# Side-chain swaps in a minibinder against Skp

The target was the outer membrane chaperone Skp (OmpH) from Flavobacteriia.

Target sequence: MKKLMSIIALGLLLTSCQETQKIAFVDSEKVYEEYQGKIDIEAGITKKQEDFKKKTDSLGMAYQMEAAPMQAKFGKLSQQEQQSNPEILAFSQKWQMVESQIKAQEQSMQAELEKDLKELDTNIEEFITEHAKKNNYSFVLGKNKSAGLIYGNEASDITETIIKELNDAYSSKDDTASTTEESSTETEK

Starting binder sequence: SVEAAFRGILDELEEQVKALKRRFPGDPDIAQAEQITENAKAAQELGELFKQMLFLMIAIGPLRAK

All structures and binding outcomes described here were computed, and none was measured.

## The third helix and the loop before it

The first step, Ile60Leu, changed a residue in the binder's third helix that only grazed target Gln71. Once this swap was introduced, predicted binding became tighter, and the variant became the current lead. Leucine also just grazed Gln71, but binder Ile58 now packed against target Met70. The benefit may have been indirect, since leucine suits a helix better than β-branched isoleucine.

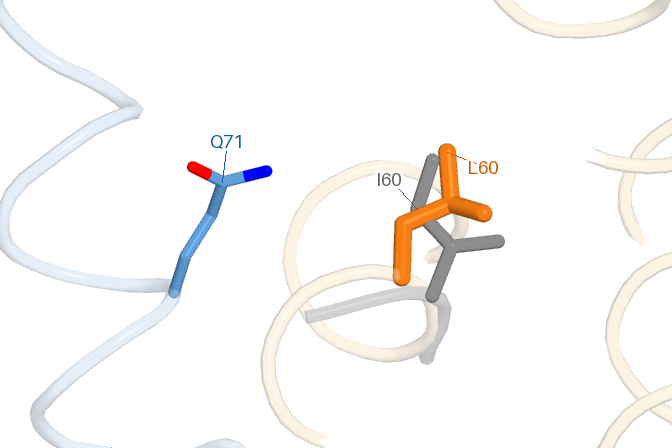
Ile60Leu beside target Gln71, with the old side chain in gray, the new in orange and target residues in blue. In every panel, a dashed line is a polar contact in that particular model; the discussion ignores those that don't recur across predictions.

Glu45Asp and Ala59Val came together. Binder Glu45, in a loop, formed a salt bridge with target Lys103 and lay near the like-charged Glu99, while binder Ala59 had no stable contact. The pair gave a far looser predicted binder than the current lead and was dropped. Asp45 merely brushed target Gln96, Val59 found no partner, and binder Ile58 lost target Met70. The missing salt bridge or a β-branched residue in the helix could have been responsible.

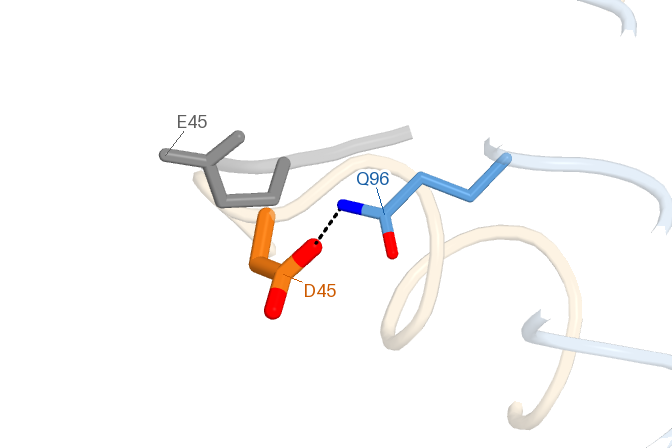
Glu45Asp near target Gln96, with the old binder laid onto the new pose.

Phe50Ile replaced a third-helix residue that packed against target Tyr63 and Trp95 and made a backbone hydrogen bond to Tyr63. With this swap engineered in, the target was predicted to find the binder a far looser partner, so the lead stood. Isoleucine kept the same contacts, which therefore did not explain the loss.

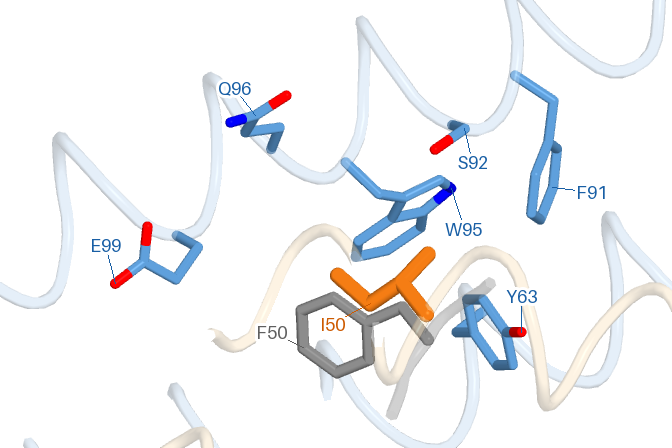
Phe50Ile among target residues including Tyr63, Phe91 and Trp95.

## The binding faces of the first and third helices

Phe6Met altered the binder's first helix, where the ring rested on target Leu59, Gly60 and Tyr63. The mutant was classed as strongly reducing predicted affinity and was set aside. No reliable pose emerged, suggesting that flexible methionine could not replace a broad, rigid ring.

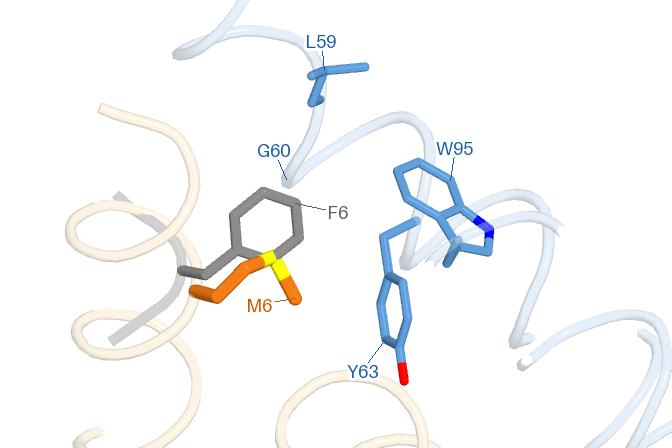
Phe6Met with target Leu59, Gly60, Tyr63 and Trp95.

Lys51Phe changed a third-helix residue that lightly touched target Ser92. Once it was introduced, modelled binding became far weaker, and lysine was retained. The variant could not be placed with confidence. A bulky ring may have fitted poorly where flexible lysine could turn its charge toward water.

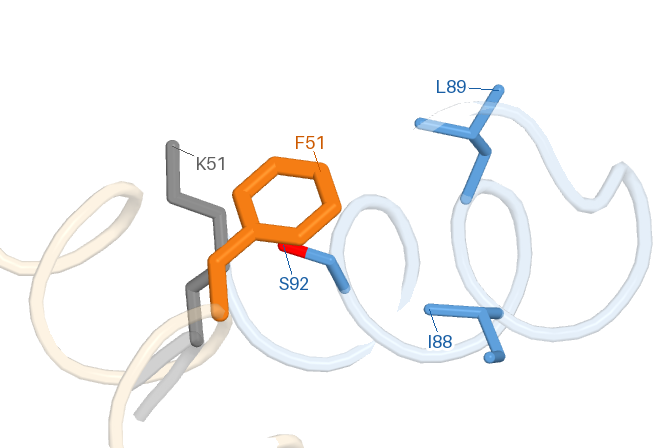
Lys51Phe with target Ile88, Leu89 and Ser92.

Ile58Trp enlarged a binder residue nestled among target Met70, Phe74, Gln82 and Ile88. The resulting binder was predicted to be far looser than the current lead and was discarded. Its pose was uncertain, plausibly because the indole was too large for this mostly nonpolar recess.

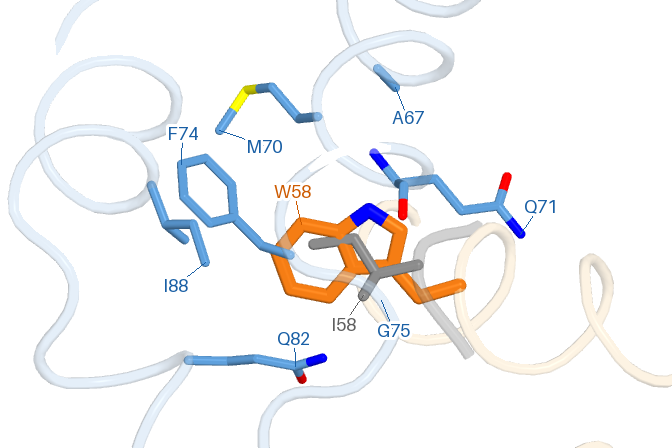
Ile58Trp among target residues including Met70, Phe74, Gln82 and Ile88.

Val2Leu and Ala5Val were combined at the start of the first helix. Binder Val2 touched target Thr56 and Ile102, whereas binder Ala5 made no lasting contact. With both engineered in, the binder was a tighter predicted partner and became the current lead. Leu2 added target Leu59 and Glu99 to the existing contacts, and Val5 reached target Thr56 and Asp57. The larger side chains probably buried more surface, although neither swap was tested alone.

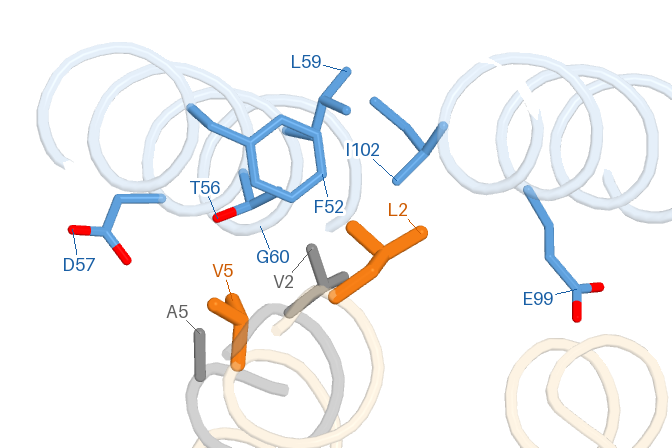
Val2Leu and Ala5Val with target residues including Thr56, Asp57, Leu59, Glu99 and Ile102.

Gly47Tyr added a side chain at the start of the third helix, where glycine skimmed target Gln96 and Glu99. The prediction classed this mutant as strongly affinity-reducing, and it was not kept. Tyrosine packed against target Ser92, Gln93 and Gln96, but binder Ile36 lost target Gln79. Despite its new contacts, the ring may have prevented the helices from approaching closely.

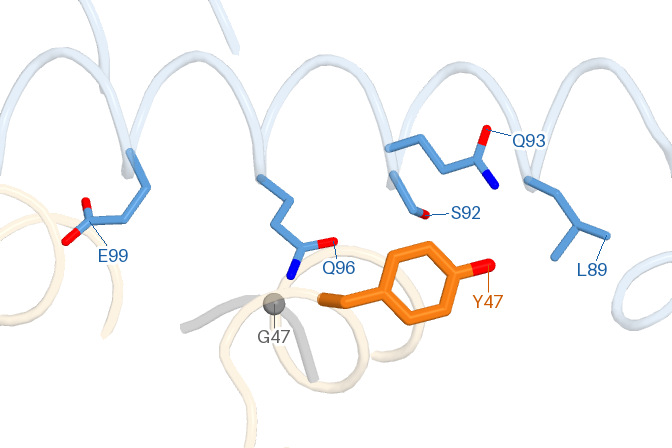
Gly47Tyr with target residues including Ser92, Gln93 and Gln96.

## Around target Gly75 to Gln83

Phe55Ser removed a third-helix ring that lay against target Gln82 and Gln83. Once serine was introduced, computed binding became far weaker, leaving the lead unchanged. No dependable pose was found. A small polar side chain probably offered too little surface to cover the glutamines.

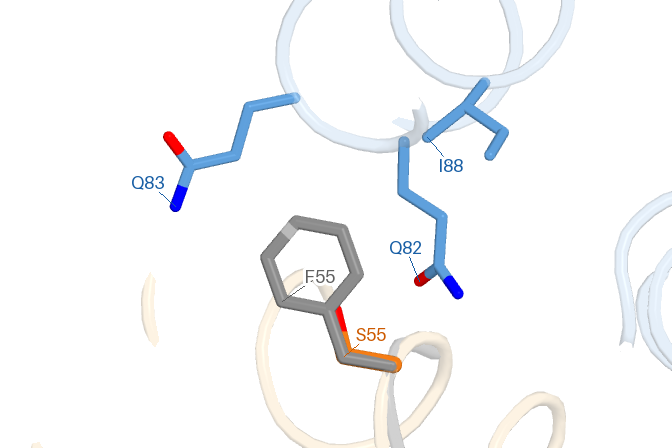
Phe55Ser with target Gln82, Gln83 and Ile88, the variant laid onto the earlier design's pose.

Pro62Arg changed a residue late in the third helix that rested on target Gly75. The resulting binder was predicted to be about as tight as the current lead, which stayed. Arginine only brushed target Gly75 and Leu77, suggesting that this edge contributed little.

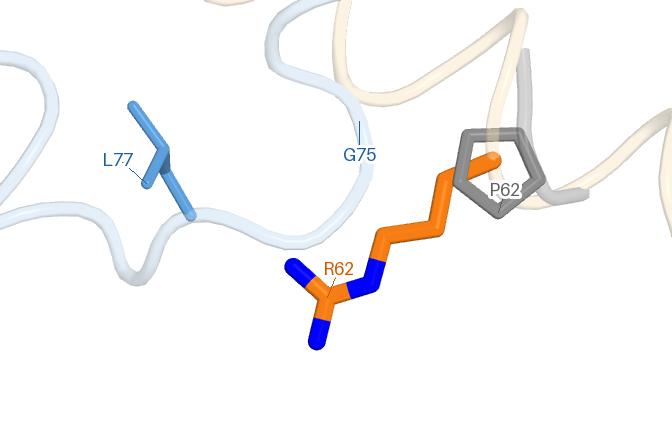
Pro62Arg near target Gly75 and Leu77.

Ile36Thr altered the second helix, where isoleucine packed against target Gln79. With threonine engineered in, the target was expected to find the binder an essentially unchanged partner, and the swap was not adopted. Threonine hydrogen-bonded to Gln79, apparently an even trade for the lost packing.

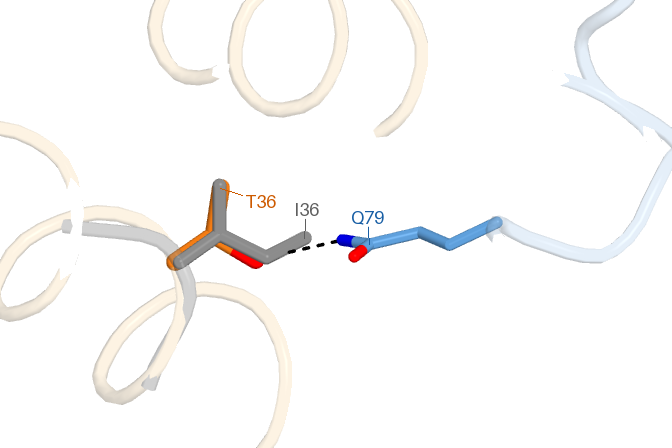
Ile36Thr beside target Gln79.

## The central aromatic patch and its neighbours

Phe50Ala cut back the binder ring that lay against target Tyr63 and Trp95. The mutant was classed as enhancing predicted affinity and became the current lead. Alanine kept that packing and the backbone hydrogen bond to Tyr63. Binder Leu46 and Gly47 gained backbone hydrogen bonds to target Gln96 and Ser92, respectively, and binder Gln32 met target Gln79. In exchange, binder Val5 lost target Asp57, and binder Phe6 lost target Leu59 and Gly60.

A small, helix-favoring residue may have let the third helix settle closer. Isoleucine, tried here earlier, would have offered neither that close approach nor phenylalanine's aromatic packing.

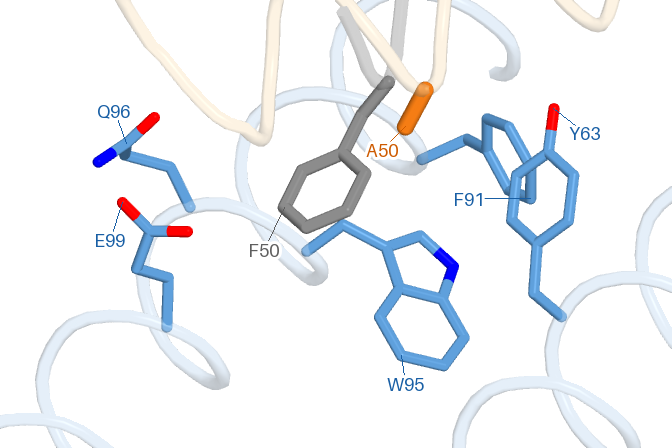
Phe50Ala among target residues including Tyr63, Trp95 and Gln96.

Phe55Val replaced a ring that now touched target Gln82, Gln83 and Ile88. Once it was introduced, predicted binding became neither clearly tighter nor weaker, and phenylalanine stayed. Valine only grazed target Gln79, Gln82 and Gln83. Binder Leu54 and Met57 lost their hold on target Gln71, and Met57 also lost target Ala67.

New hydrogen bonds, from binder Gln32 to target Gln79 and binder Lys51 to target Gln83, may have compensated, along with renewed packing of binder Ile36 against Gln79. Valine's nonpolar character might explain why it fared better than serine, although serine was tested in an earlier lead.

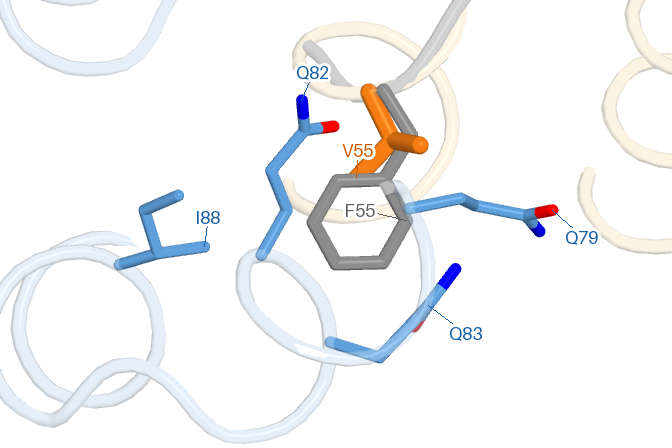
Phe55Val with target Gln79, Gln82, Gln83 and Ile88.

Ile36Gln and Lys51Asn shared a step. In the current lead, Ile36 scarcely reached target Gln79, while Lys51 lay against target Ile88 and Ser92. The pair gave a looser predicted binder and was rejected. Gln36 remained marginal, and Asn51 hydrogen-bonded to the target backbone at Ile88 and Ser92 but packed only against Ser92. Binder Gln32 lost target Gln79, and binder Leu54 lost target Gln71. Lysine's long aliphatic stem may have been worth more than the new bonds, though the swaps were not separated.

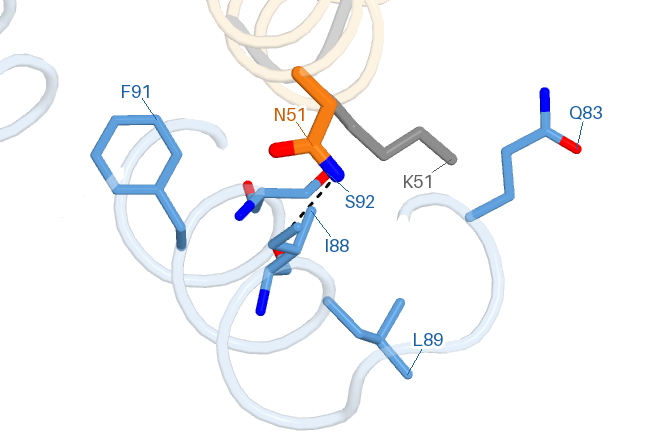
Lys51Asn with target residues including Ile88 and Ser92.

## The loop and the flanks of the interface

Glu45Pro changed the binder's loop residue, which by now only brushed target Gln96. With proline engineered in, the binder was predicted to be much the same partner, and the lead stood. Proline packed against Gln96, binder Leu2 reached target Val98, and binder Leu46 gained a backbone hydrogen bond to target Glu99. These additions apparently carried little net benefit.

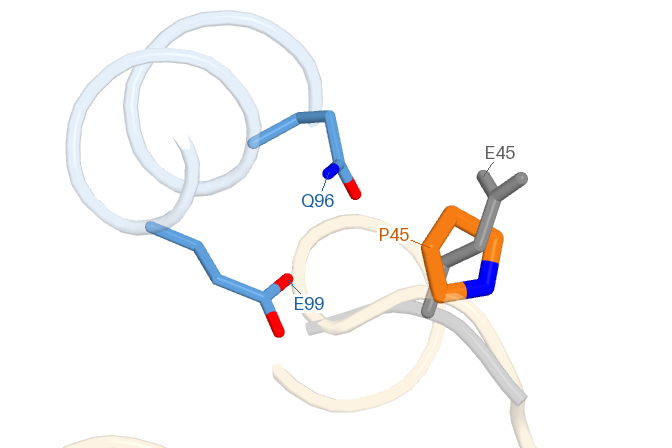
Glu45Pro with target Gln96 and Glu99.

Asn39Lys placed a charge at a second-helix position with no persistent target contact. The prediction classed the mutant as affinity-neutral, and it was not carried forward. Lysine likewise found no partner, presumably remaining in solvent.

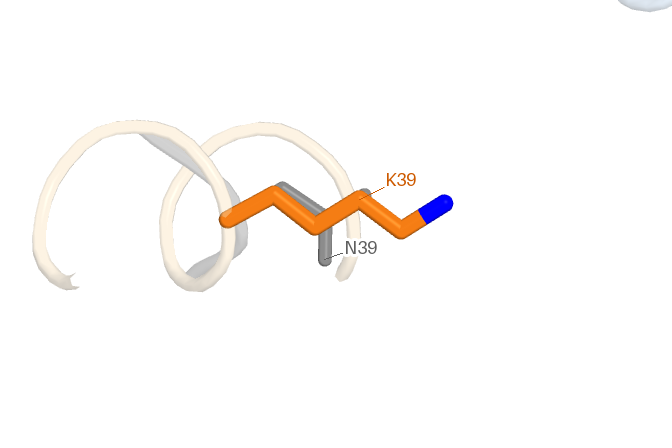
Asn39Lys, with no target residue close enough to be drawn.

Glu45Thr returned to the loop residue that skimmed target Gln96. Once it was introduced, modelled binding was about the same, and glutamate was kept. Threonine hydrogen-bonded to Gln96, and binder Leu46 again gained a backbone bond to target Glu99. Such bonds probably did little more than replace bonds to water. The tolerance of threonine and proline suggested that this lead did not need a charge here.

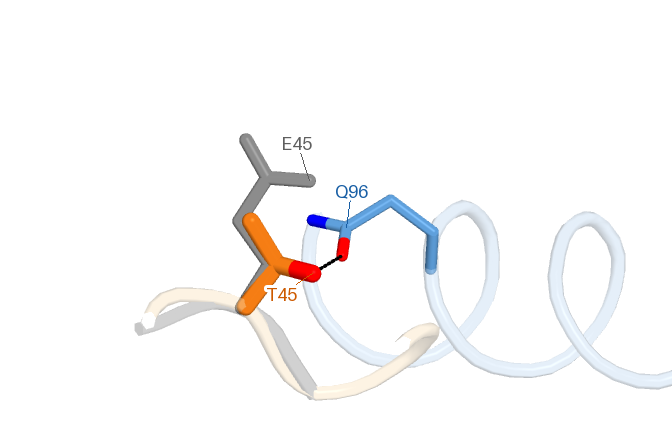
Glu45Thr beside target Gln96.

Ile9Leu changed a first-helix residue resting on target Gly60 and Gln64. The resulting binder was predicted to be about as tight as the current lead and did not replace it. Leucine made the same contacts, so either isomer seemed able to cover this surface.

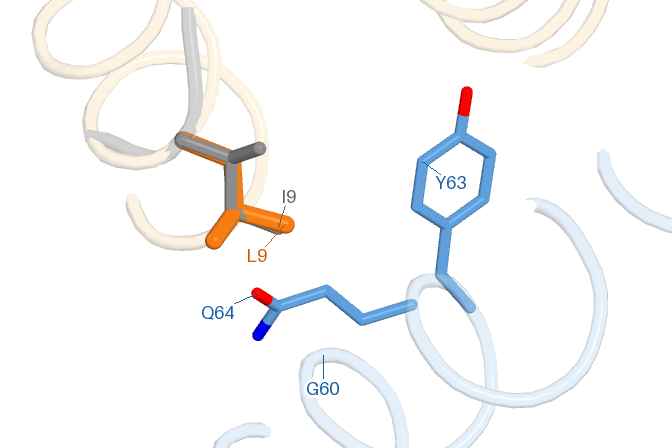
Ile9Leu with target Gly60, Tyr63 and Gln64.

## The interface as a whole

The best design of the series carried Val2Leu, Ala5Val, Phe50Ala and Ile60Leu. It was predicted to bind far better than the starting design, with a confidently modelled interface.

Its sequence: SLEAVFRGILDELEEQVKALKRRFPGDPDIAQAEQITENAKAAQELGELAKQMLFLMIALGPLRAK

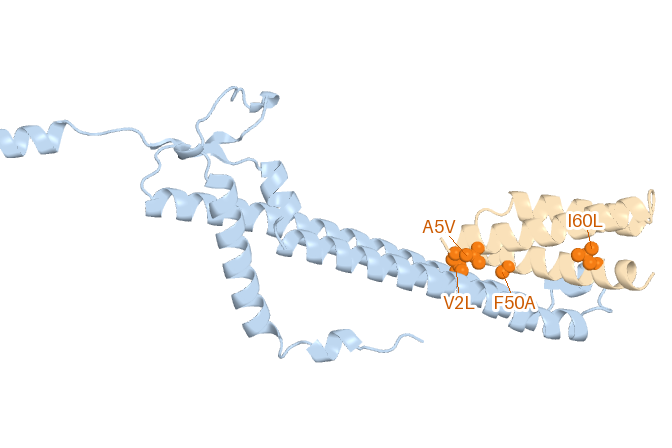
The whole final complex, with the target in pale blue, the binder in pale orange and side chains that differ from the start as orange spheres.

The predictions favored a largely nonpolar face built on the binder's first and third helices. On the first, they preferred Leu2 and Val5 together near target Thr56, phenylalanine at position 6 against target Tyr63 and Trp95, and either isoleucine or leucine at position 9.

On the third helix, they favored small residues at Gly47 and Ala50, where the binder's backbone hydrogen-bonded to target Ser92, Gln96 and Tyr63. Further along, they favored lysine at 51, a nonpolar residue at 55, isoleucine at 58 beside target Phe74, and leucine at 60. Binder Leu54 and Met57 packed around target Ala67 and Gln71 but were never varied.

Binder positions 36, 39, 45 and 62 tolerated the single swaps tried without predicted gain, even where hydrogen bonds were added. The predictions argued against aromatic bulk at 47, 51 or 58, isoleucine at 50, methionine at 6 and serine at 55, and against pairing Asp45 with Val59 or Gln36 with Asn51.